Mutating an antibody Fv against PqqD

The target is coenzyme PQQ synthesis protein D (PqqD) from Lachnospiraceae: MLVKRIRLKPGYVLLEMGGEFNIFSEADKMNGSLVCMPSINELGIALWALMEKGVDCEGLIRYTMERNGIDEEEAELDVGEFLAKLIHAGIVDCDK

The starting Fv, numbered sequentially along each chain, is: VH: EVQLVESGGGLVQPGGSLRLSCAASGYSISKYAMNWVRQAPGKGLEWVGMIGGSERTIRYNQKFKDRFTISVDKSKNTLYLQMNSLRAEDTAVYYCARLMRRRLILTLAYWGQGTLVTVSS VL: DIQMTQSPSSLSASVGDRVTITCRASKTIVFKIAWYQQKPGKAPKLLIYSADILQSGVPSRFSGSGSGTDFTLTISSLQPEDFATYYCQQGLEPPLTFGQGTKVEIK

Folding the sequences together gives this model.
Amino acid sequence: MLVKRIRLKPGYVLLEMGGEFNIFSEADKMNGSLVCMPSINELGIALWALMEKGVDCEGLIRYTMERNGIDEEEAELDVGEFLAKLIHAGIVDCDK
Amino acid sequence: EVQLVESGGGLVQPGGSLRLSCAASGYSISKYAMNWVRQAPGKGLEWVGMIGGSERTIRYNQKFKDRFTISVDKSKNTLYLQMNSLRAEDTAVYYCARLMRRRLILTLAYWGQGTLVTVSS
Amino acid sequence: DIQMTQSPSSLSASVGDRVTITCRASKTIVFKIAWYQQKPGKAPKLLIYSADILQSGVPSRFSGSGSGTDFTLTISSLQPEDFATYYCQQGLEPPLTFGQGTKVEIK
């Protein structure tokens, strides 16, 4: 596996507001600023919870395979796209 | 030995349609994501799209989404690209390529030799 | 979409020269870059993936480096068979995108 470890940075929380789930910076929340990225779908909500528990990339992939009834390579694509959003938002670090 | 062989290219008029084939051997296409990449004469590489081994996951370059369709026939171990409403700018060599089996990295490890599509009056 | 910008577009070099090609991504791709070699009339050939890992069968004179947005392909001592066009490609997310290519020509 080329991505050995993903790390959710501290200070980010998933909150439901207005019937949608969004990720917020706790610093922005305390300053009255909101939302570092758009709403998260049901898969993303589940993956976020797993990441908070320290589940690694392999675990996220297996979960997605079982949840969505898809093969490993397809699950890798879905997980990778979710992680890319978090990487670009500065919420997640990935080690090689 | 993994081999990918494209066919079905040729001369077609603007507005026409063409289906390209990519025959895979040495492995089962149901186990790897397959891609189409094109290259206009003298130009760089442009990704067209990909289809996952179970066929439930398909991704297109948005540029082509309404005109091109990627599919597989597992019984023939063959990847297809259906191209409709062809335009002169679709003139290119079309390659099929297999995604490397490495987690969370989209790298194209094996390539066919390509098939030329020419869209011209 | 993630844009990949290669530099230079072309270069002239002699056998034995050290050659450096750079690629910049418009957004971080962490280390998820691949490098390809393409000779006229042939399909691209994978050289390097994950920024610095050599594909099997690729000579050790090829090396890659970088992370985040800035990446480099290096050929430590150019050989006659290395005159070709080189492409970088980001593999973080679809759509997969390539640099415009760098043509390495004999001086």

Every binding verdict here comes from a computed assessment of a predicted structure, and nothing is measured.

Problem: In the starting design, our current lead, heavy-chain S54 in CDR-H2 hydrogen-bonds to target D71 and E74, and light-chain E93 in CDR-L3 rests against target A84. Would heavy-chain S54→N + light-chain E93→G bind less well?

Solution: Yes, it is predicted to bind less well. No reliable pose emerges. Asparagine may fit serine's niche poorly, or glycine may loosen CDR-L3, but the pairing hides which matters.

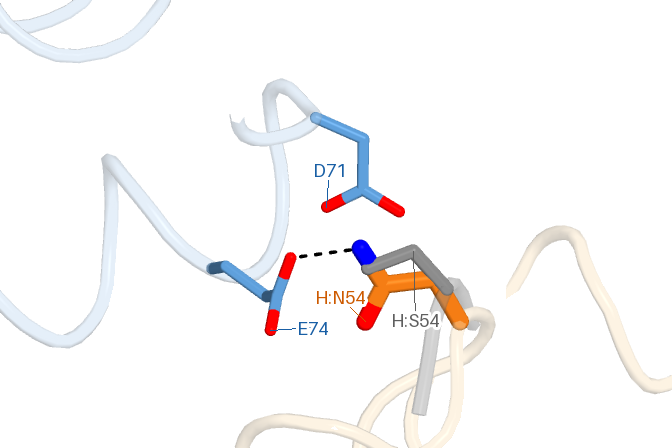
Heavy-chain S54→N beside target D71 and E74, with the old side chain gray, the new one orange and target residues blue. Only one of the repeated predictions is pictured each time, with dashes for its possible hydrogen bonds; the description keeps to bonds found in a majority of the models.

Problem: Heavy-chain R56 in CDR-H2 hydrogen-bonds to the backbone of target G69, lies against I70 and bonds to E74 through its own backbone. Light-chain F31 in CDR-L1 touches target L2, V3 and K96. Would R56→D + F31→M count as affinity maturation?

Solution: No, predicted affinity erodes sharply, and the complex cannot be modelled with confidence. Aspartate brings negative charge to an acidic patch, and methionine gives up a flat ring. Either could be costly.

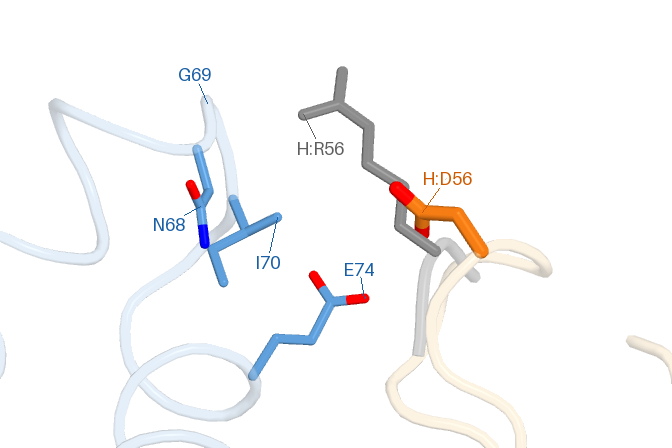
Heavy-chain R56→D, overlaid on the lead's pose, with target N68, G69, I70 and E74.

Problem: Heavy-chain M100 in CDR-H3 only grazes target E73, while light-chain F31 sits against target L2, V3 and K96. What does M100→R + F31→L do to binding?

Solution: It severely impairs predicted binding, leaving the pose uncertain. Arginine near a glutamate looks attractive, yet it may disturb the loop's packing, or leucine may be a poor substitute for the ring.

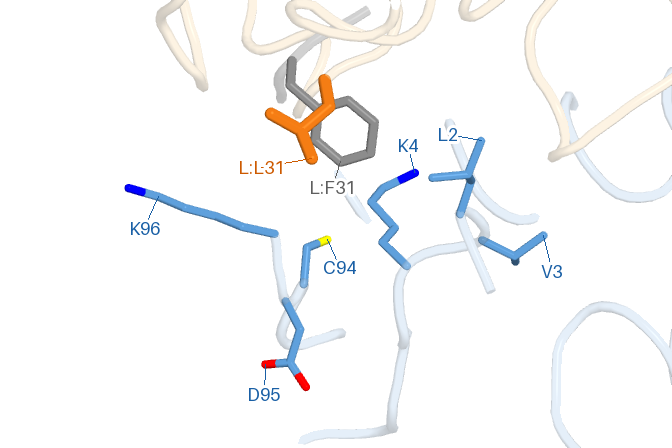
Light-chain F31→L with target L2, V3, K4, C94, D95 and K96.

Problem: Light-chain D52 in CDR-L2 forms a salt bridge with target K96. Which way does D52→G shift affinity?

Solution: Downward; affinity likely drops. The pose is unsettled, but glycine cannot make the salt bridge, which suggests that this charge pair helps anchor the light chain.

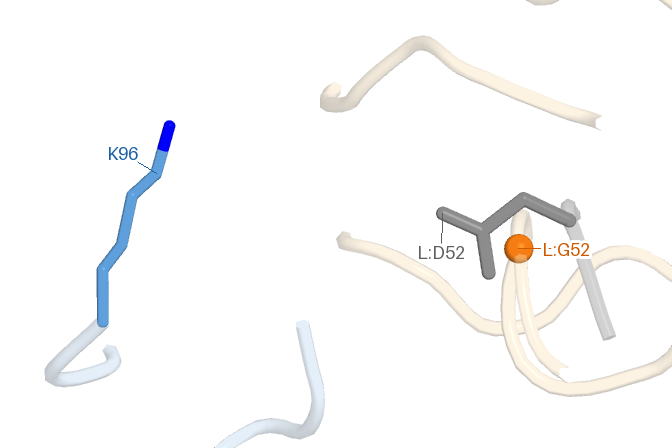
Light-chain D52→G with target K96.

Problem: Heavy-chain K31 in CDR-H1 brushes target E73, and light-chain F31 contacts target L2, V3 and K96. Does K31→D + F31→H retain less affinity than the current lead?

Solution: Yes, it is expected to retain far less, with no dependable pose. Aspartate may repel target E73, and histidine is more polar than the ring it replaces. Light-chain F31 has only changed alongside other mutations, so its own importance remains unproven.

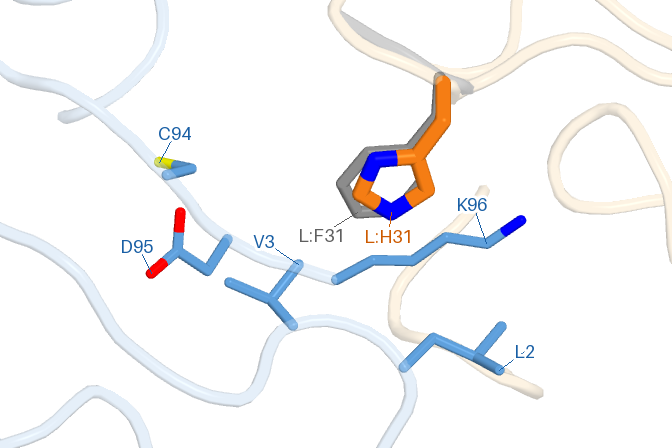
Light-chain F31→H, overlaid on the lead's pose, with target L2, V3, C94, D95 and K96.

Problem: Heavy-chain R59 in CDR-H2 lies against target L77 and forms salt bridges with D78 and E81. Would the R59→E variant bind less well?

Solution: Yes, far less well in the prediction, which finds no convincing pose. Reversing the charge probably turns two attractions into repulsions along this acidic helix.

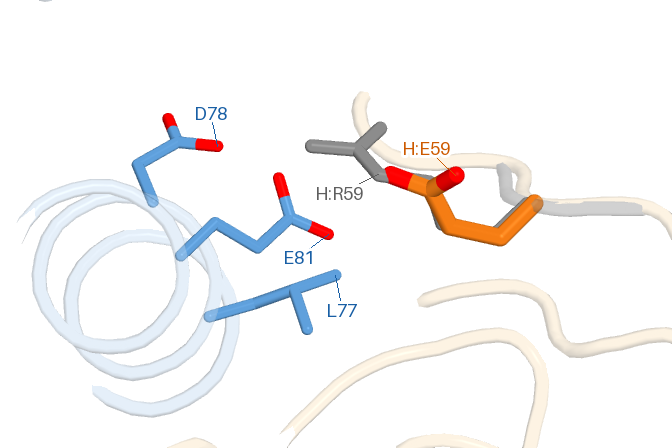
Heavy-chain R59→E, overlaid on the lead's pose, with target L77, D78 and E81.

Problem: Return to heavy-chain R56, which touches target G69, I70 and E74. Would R56→Y alone mature affinity?

Solution: No, computed affinity erodes badly, and the binding mode is unresolved. Tyrosine can both pack and donate a hydrogen bond, so the missing feature may be arginine's charge or flexible reach.

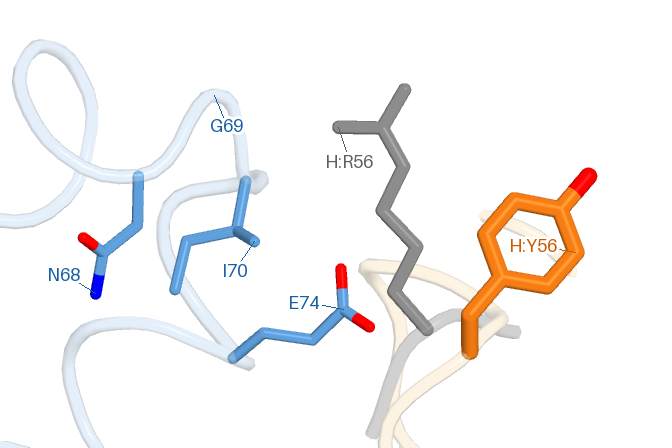
Heavy-chain R56→Y, overlaid on the lead's pose, with target N68, G69, I70 and E74.

Problem: Heavy-chain S30 in CDR-H1 skims target D71, and heavy-chain E55 in CDR-H2 skims target E74. Explain the effect of S30→D + E55→D.

Solution: Predicted binding is greatly impaired, and no trustworthy pose remains. The lead's slight contacts do not explain so large a loss. An added negative charge near target D71 is one suspect, and the shorter acid at heavy-chain 55 is another.

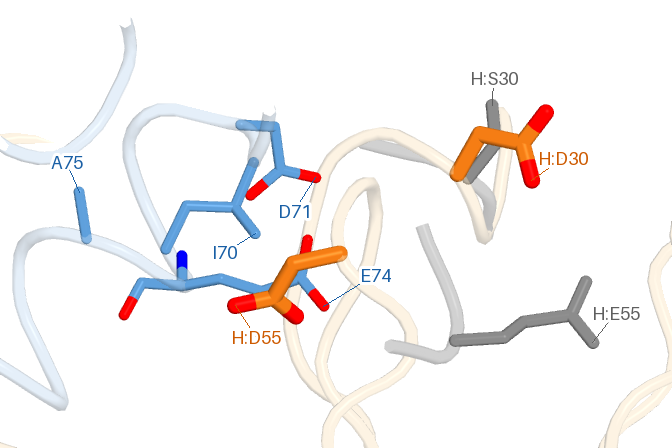
Heavy-chain S30→D + E55→D, overlaid on the lead's pose, with target I70, D71, E74 and A75.

Problem: Heavy-chain R56 reaches the backbone of target G69, alongside I70 and E74. In which direction does R56→H move affinity?

Solution: Steeply downward, by prediction, again without a secure pose. Histidine is shorter and mostly uncharged. Taken with aspartate and tyrosine, it suggests that this site needs a long, positive side chain.

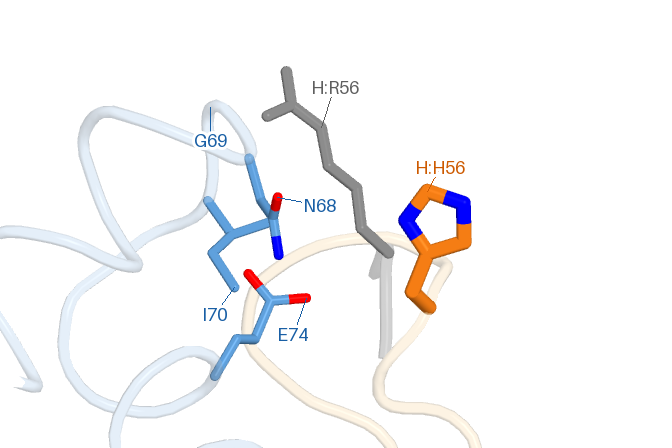
Heavy-chain R56→H, overlaid on the lead's pose, with target N68, G69, I70 and E74.

Problem: Light-chain K27 in CDR-L1 leans on target H88. Does the K27→A variant retain less affinity?

Solution: Yes, it is predicted to retain less, and its pose is doubtful. Alanine is probably too short to cover the histidine ring as lysine's hydrocarbon stem does.

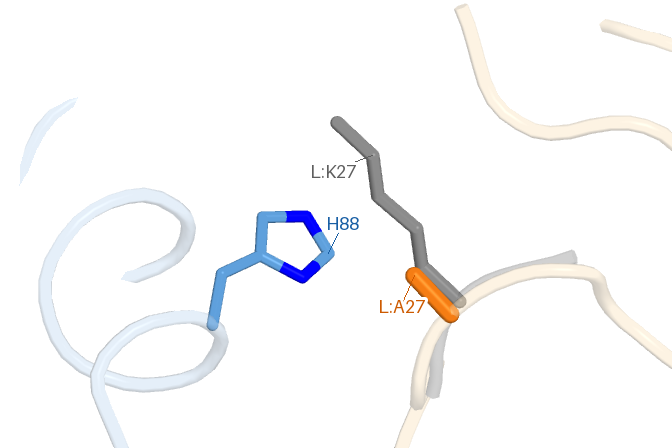
Light-chain K27→A with target H88.

Problem: Heavy-chain R103 in CDR-H3 packs against target M1 and E58. Would R103→K bind less well than the current lead?

Solution: No, about as well, as modelled. Lysine forms a salt bridge with target E58 and touches I61 and E76, while heavy-chain S54 loses its backbone bond to target D71. These changes appear to balance, and the lead stays.

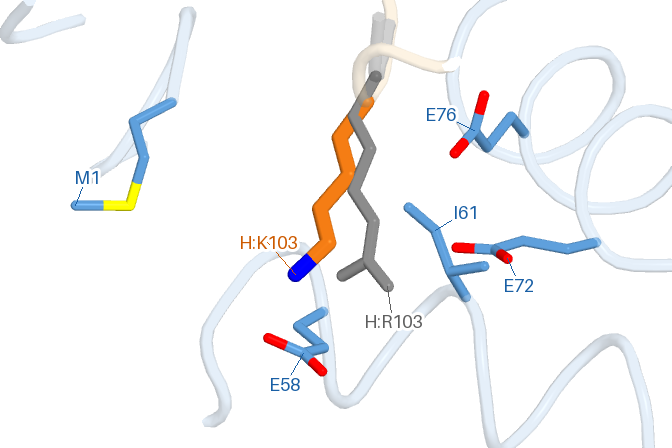
Heavy-chain R103→K with target M1, E58, I61, E72 and E76.

Problem: Heavy-chain L104 in CDR-H3 nestles among target C57, I61, E76 and V79. Is L104→Y an affinity-maturing change?

Solution: No, predicted affinity stays about flat. Tyrosine keeps target I61 and E76, exchanges C57 and V79 for K4, and bonds to E76 through its backbone. In CDR-H2, hydrogen bonds to target E74 and N68 appear and one to D71 disappears. The site seems to tolerate a ring without rewarding it, and leucine stays.

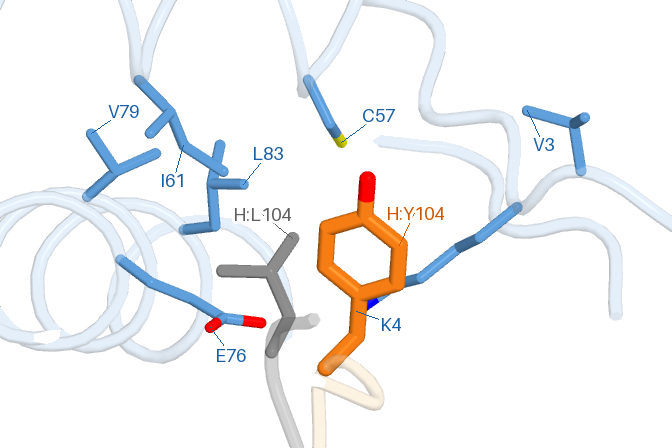
Heavy-chain L104→Y with target V3, K4, C57, I61, E76, V79 and L83.

Problem: In CDR-H3, heavy-chain R102 touches target L2, and heavy-chain R103 touches target M1 and E58. How does R102→L + R103→F affect binding?

Solution: It heavily impairs computed binding and yields no credible pose. Removing two positive charges near target E58, E72 and E76 may be responsible, as may the bulky hydrophobic ring. Neither mutation can be blamed alone.

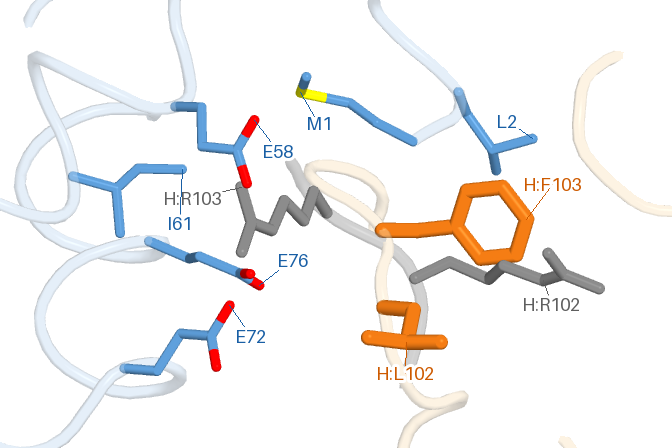
Heavy-chain R102→L + R103→F, overlaid on the lead's pose, with target M1, L2, E58, I61, E72 and E76.

Problem: Light-chain K32 in CDR-L1 hardly reaches target V3, and light-chain I53 in CDR-L2 makes only glancing contact with target L2 and K96. Predict the direction of the affinity shift for K32→F + I53→F.

Solution: Upward; affinity likely rises, and both mutations enter the current lead. Light-chain F32 packs against target V3, F53 against target K96, and neighbouring F31 gains target C94 and D95. Heavy-chain R103 gains target E72, though heavy-chain S54 loses its backbone bond to target D71. The rings plausibly fill loose space around the target's two ends, but their separate contributions are unknown.

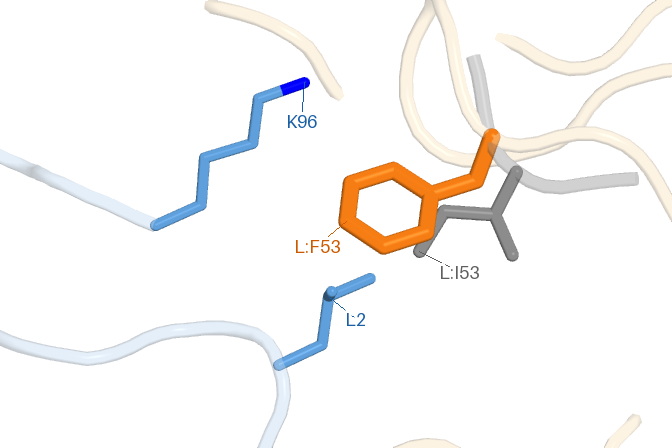
Light-chain I53→F with target L2 and K96.

Problem: In this lead, heavy-chain R103 forms salt bridges with target E58, E72 and E76. Does R103→H retain less affinity?

Solution: No, it is predicted to hold far more, and it becomes the current lead. Histidine lies against target L2 and bonds to E76 through its backbone. Heavy-chain R101 gains packing with target E73, while CDR-H2 rearranges around target E74 and loses contacts to G69 and L77. The salt bridges are apparently dispensable. Since lysine changes little, a more compact polar residue may let the loop seat better.

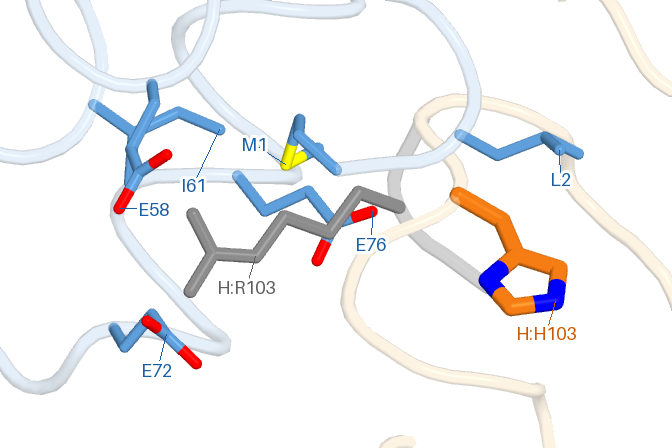
Heavy-chain R103→H with target M1, L2, E58, I61, E72 and E76.

Problem: Heavy-chain H103 now touches target L2 and has a backbone bond to target E76. Would H103→T bind less well?

Solution: No, it is expected to bind better, and threonine is carried forward. It keeps both contacts and adds a backbone-to-backbone hydrogen bond with target V3, while heavy-chain L104 picks up target V79. A small, beta-branched residue may favor the extended shape needed to pair with the target's first residues.

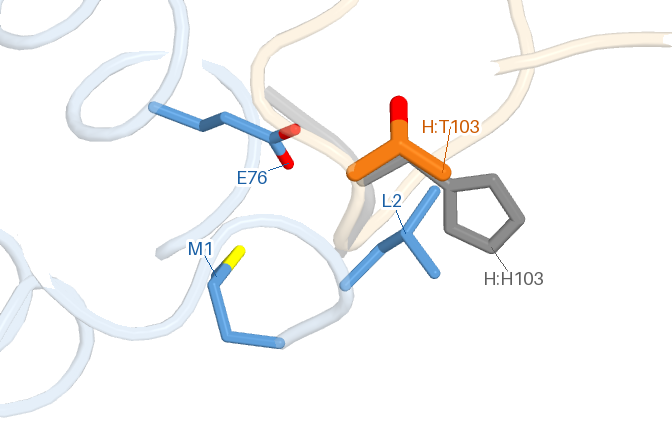
Heavy-chain H103→T with target M1, L2 and E76.

Problem: Heavy-chain T57 in CDR-H2 hydrogen-bonds to target E74 through both backbone and side chain, and touches L77. Light-chain F32 covers target V3 and I87. Would T57→R + F32→L mature affinity?

Solution: No, modelled affinity erodes greatly. Heavy-chain R57 keeps target L77 and gains salt bridges with D78 and E81, but the bonds to E74 vanish, and heavy-chain R56 lets go of target I70 and E74. Light-chain L32 scarcely reaches target V3 and I87. Heavy-chain R101 gains target E76 and light-chain S50 gains target L2, yet the additions seem unable to repay the losses. Either mutation could be responsible, and neither is kept.

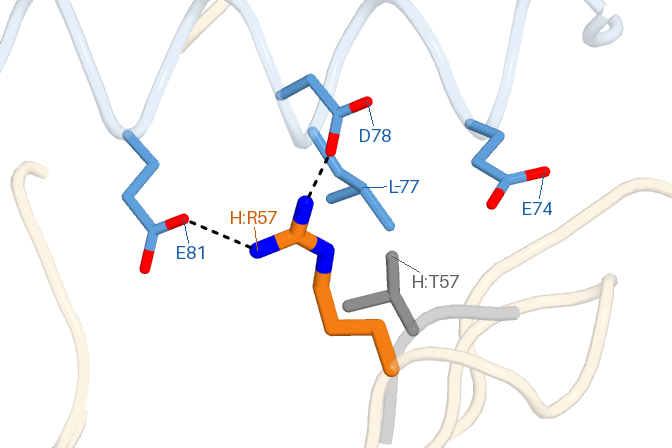
Heavy-chain T57→R with target E74, L77, D78 and E81.

The best design combines light-chain K32→F + I53→F with heavy-chain R103→T. It has a confidently modelled interface and is predicted to bind far better than the start: VH: EVQLVESGGGLVQPGGSLRLSCAASGYSISKYAMNWVRQAPGKGLEWVGMIGGSERTIRYNQKFKDRFTISVDKSKNTLYLQMNSLRAEDTAVYYCARLMRRTLILTLAYWGQGTLVTVSS VL: DIQMTQSPSSLSASVGDRVTITCRASKTIVFFIAWYQQKPGKAPKLLIYSADFLQSGVPSRFSGSGSGTDFTLTISSLQPEDFATYYCQQGLEPPLTFGQGTKVEIK

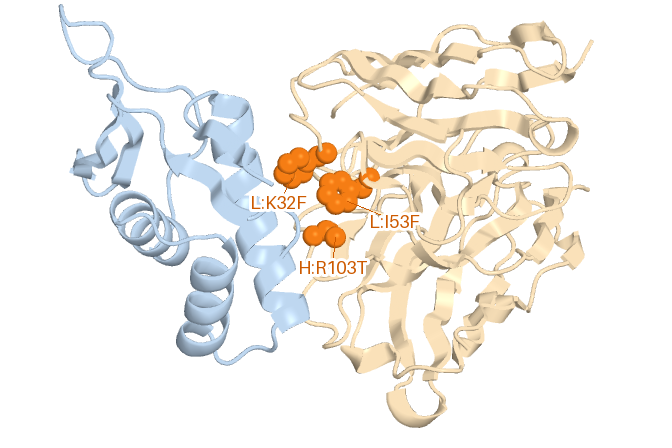
The final complex, with the target pale blue, the binder pale orange and side chains that differ from the start as orange spheres.

What does this target want from a binder? Along its acidic helix, the predictions favor arginine at heavy-chain 56 and 59, which pair with target D78 and E81 in the final model. Heavy-chain S54 and T57 supply short hydrogen-bonding side chains for target D71 and E74.

In CDR-H3, the favored arrangement keeps heavy-chain R101 and R102 against target E72, with R102 also reaching E58. It places a small polar residue at heavy-chain 103, whose backbone pairs with target V3, and leucine or tyrosine at 104 beside target I61.

On the light chain, the predictions favor phenylalanines at 31, 32 and 53 over target L2, V3, I87 and K96, although none is tested singly. They also favor an acid at light-chain 52 for target K96 and a long side chain at light-chain 27 for target H88.

They argue against adding negative charge near the acidic helix, replacing heavy-chain R56, making heavy-chain 102 and 103 both hydrophobic, and pursuing extra salt bridges at the expense of close packing and backbone hydrogen bonds.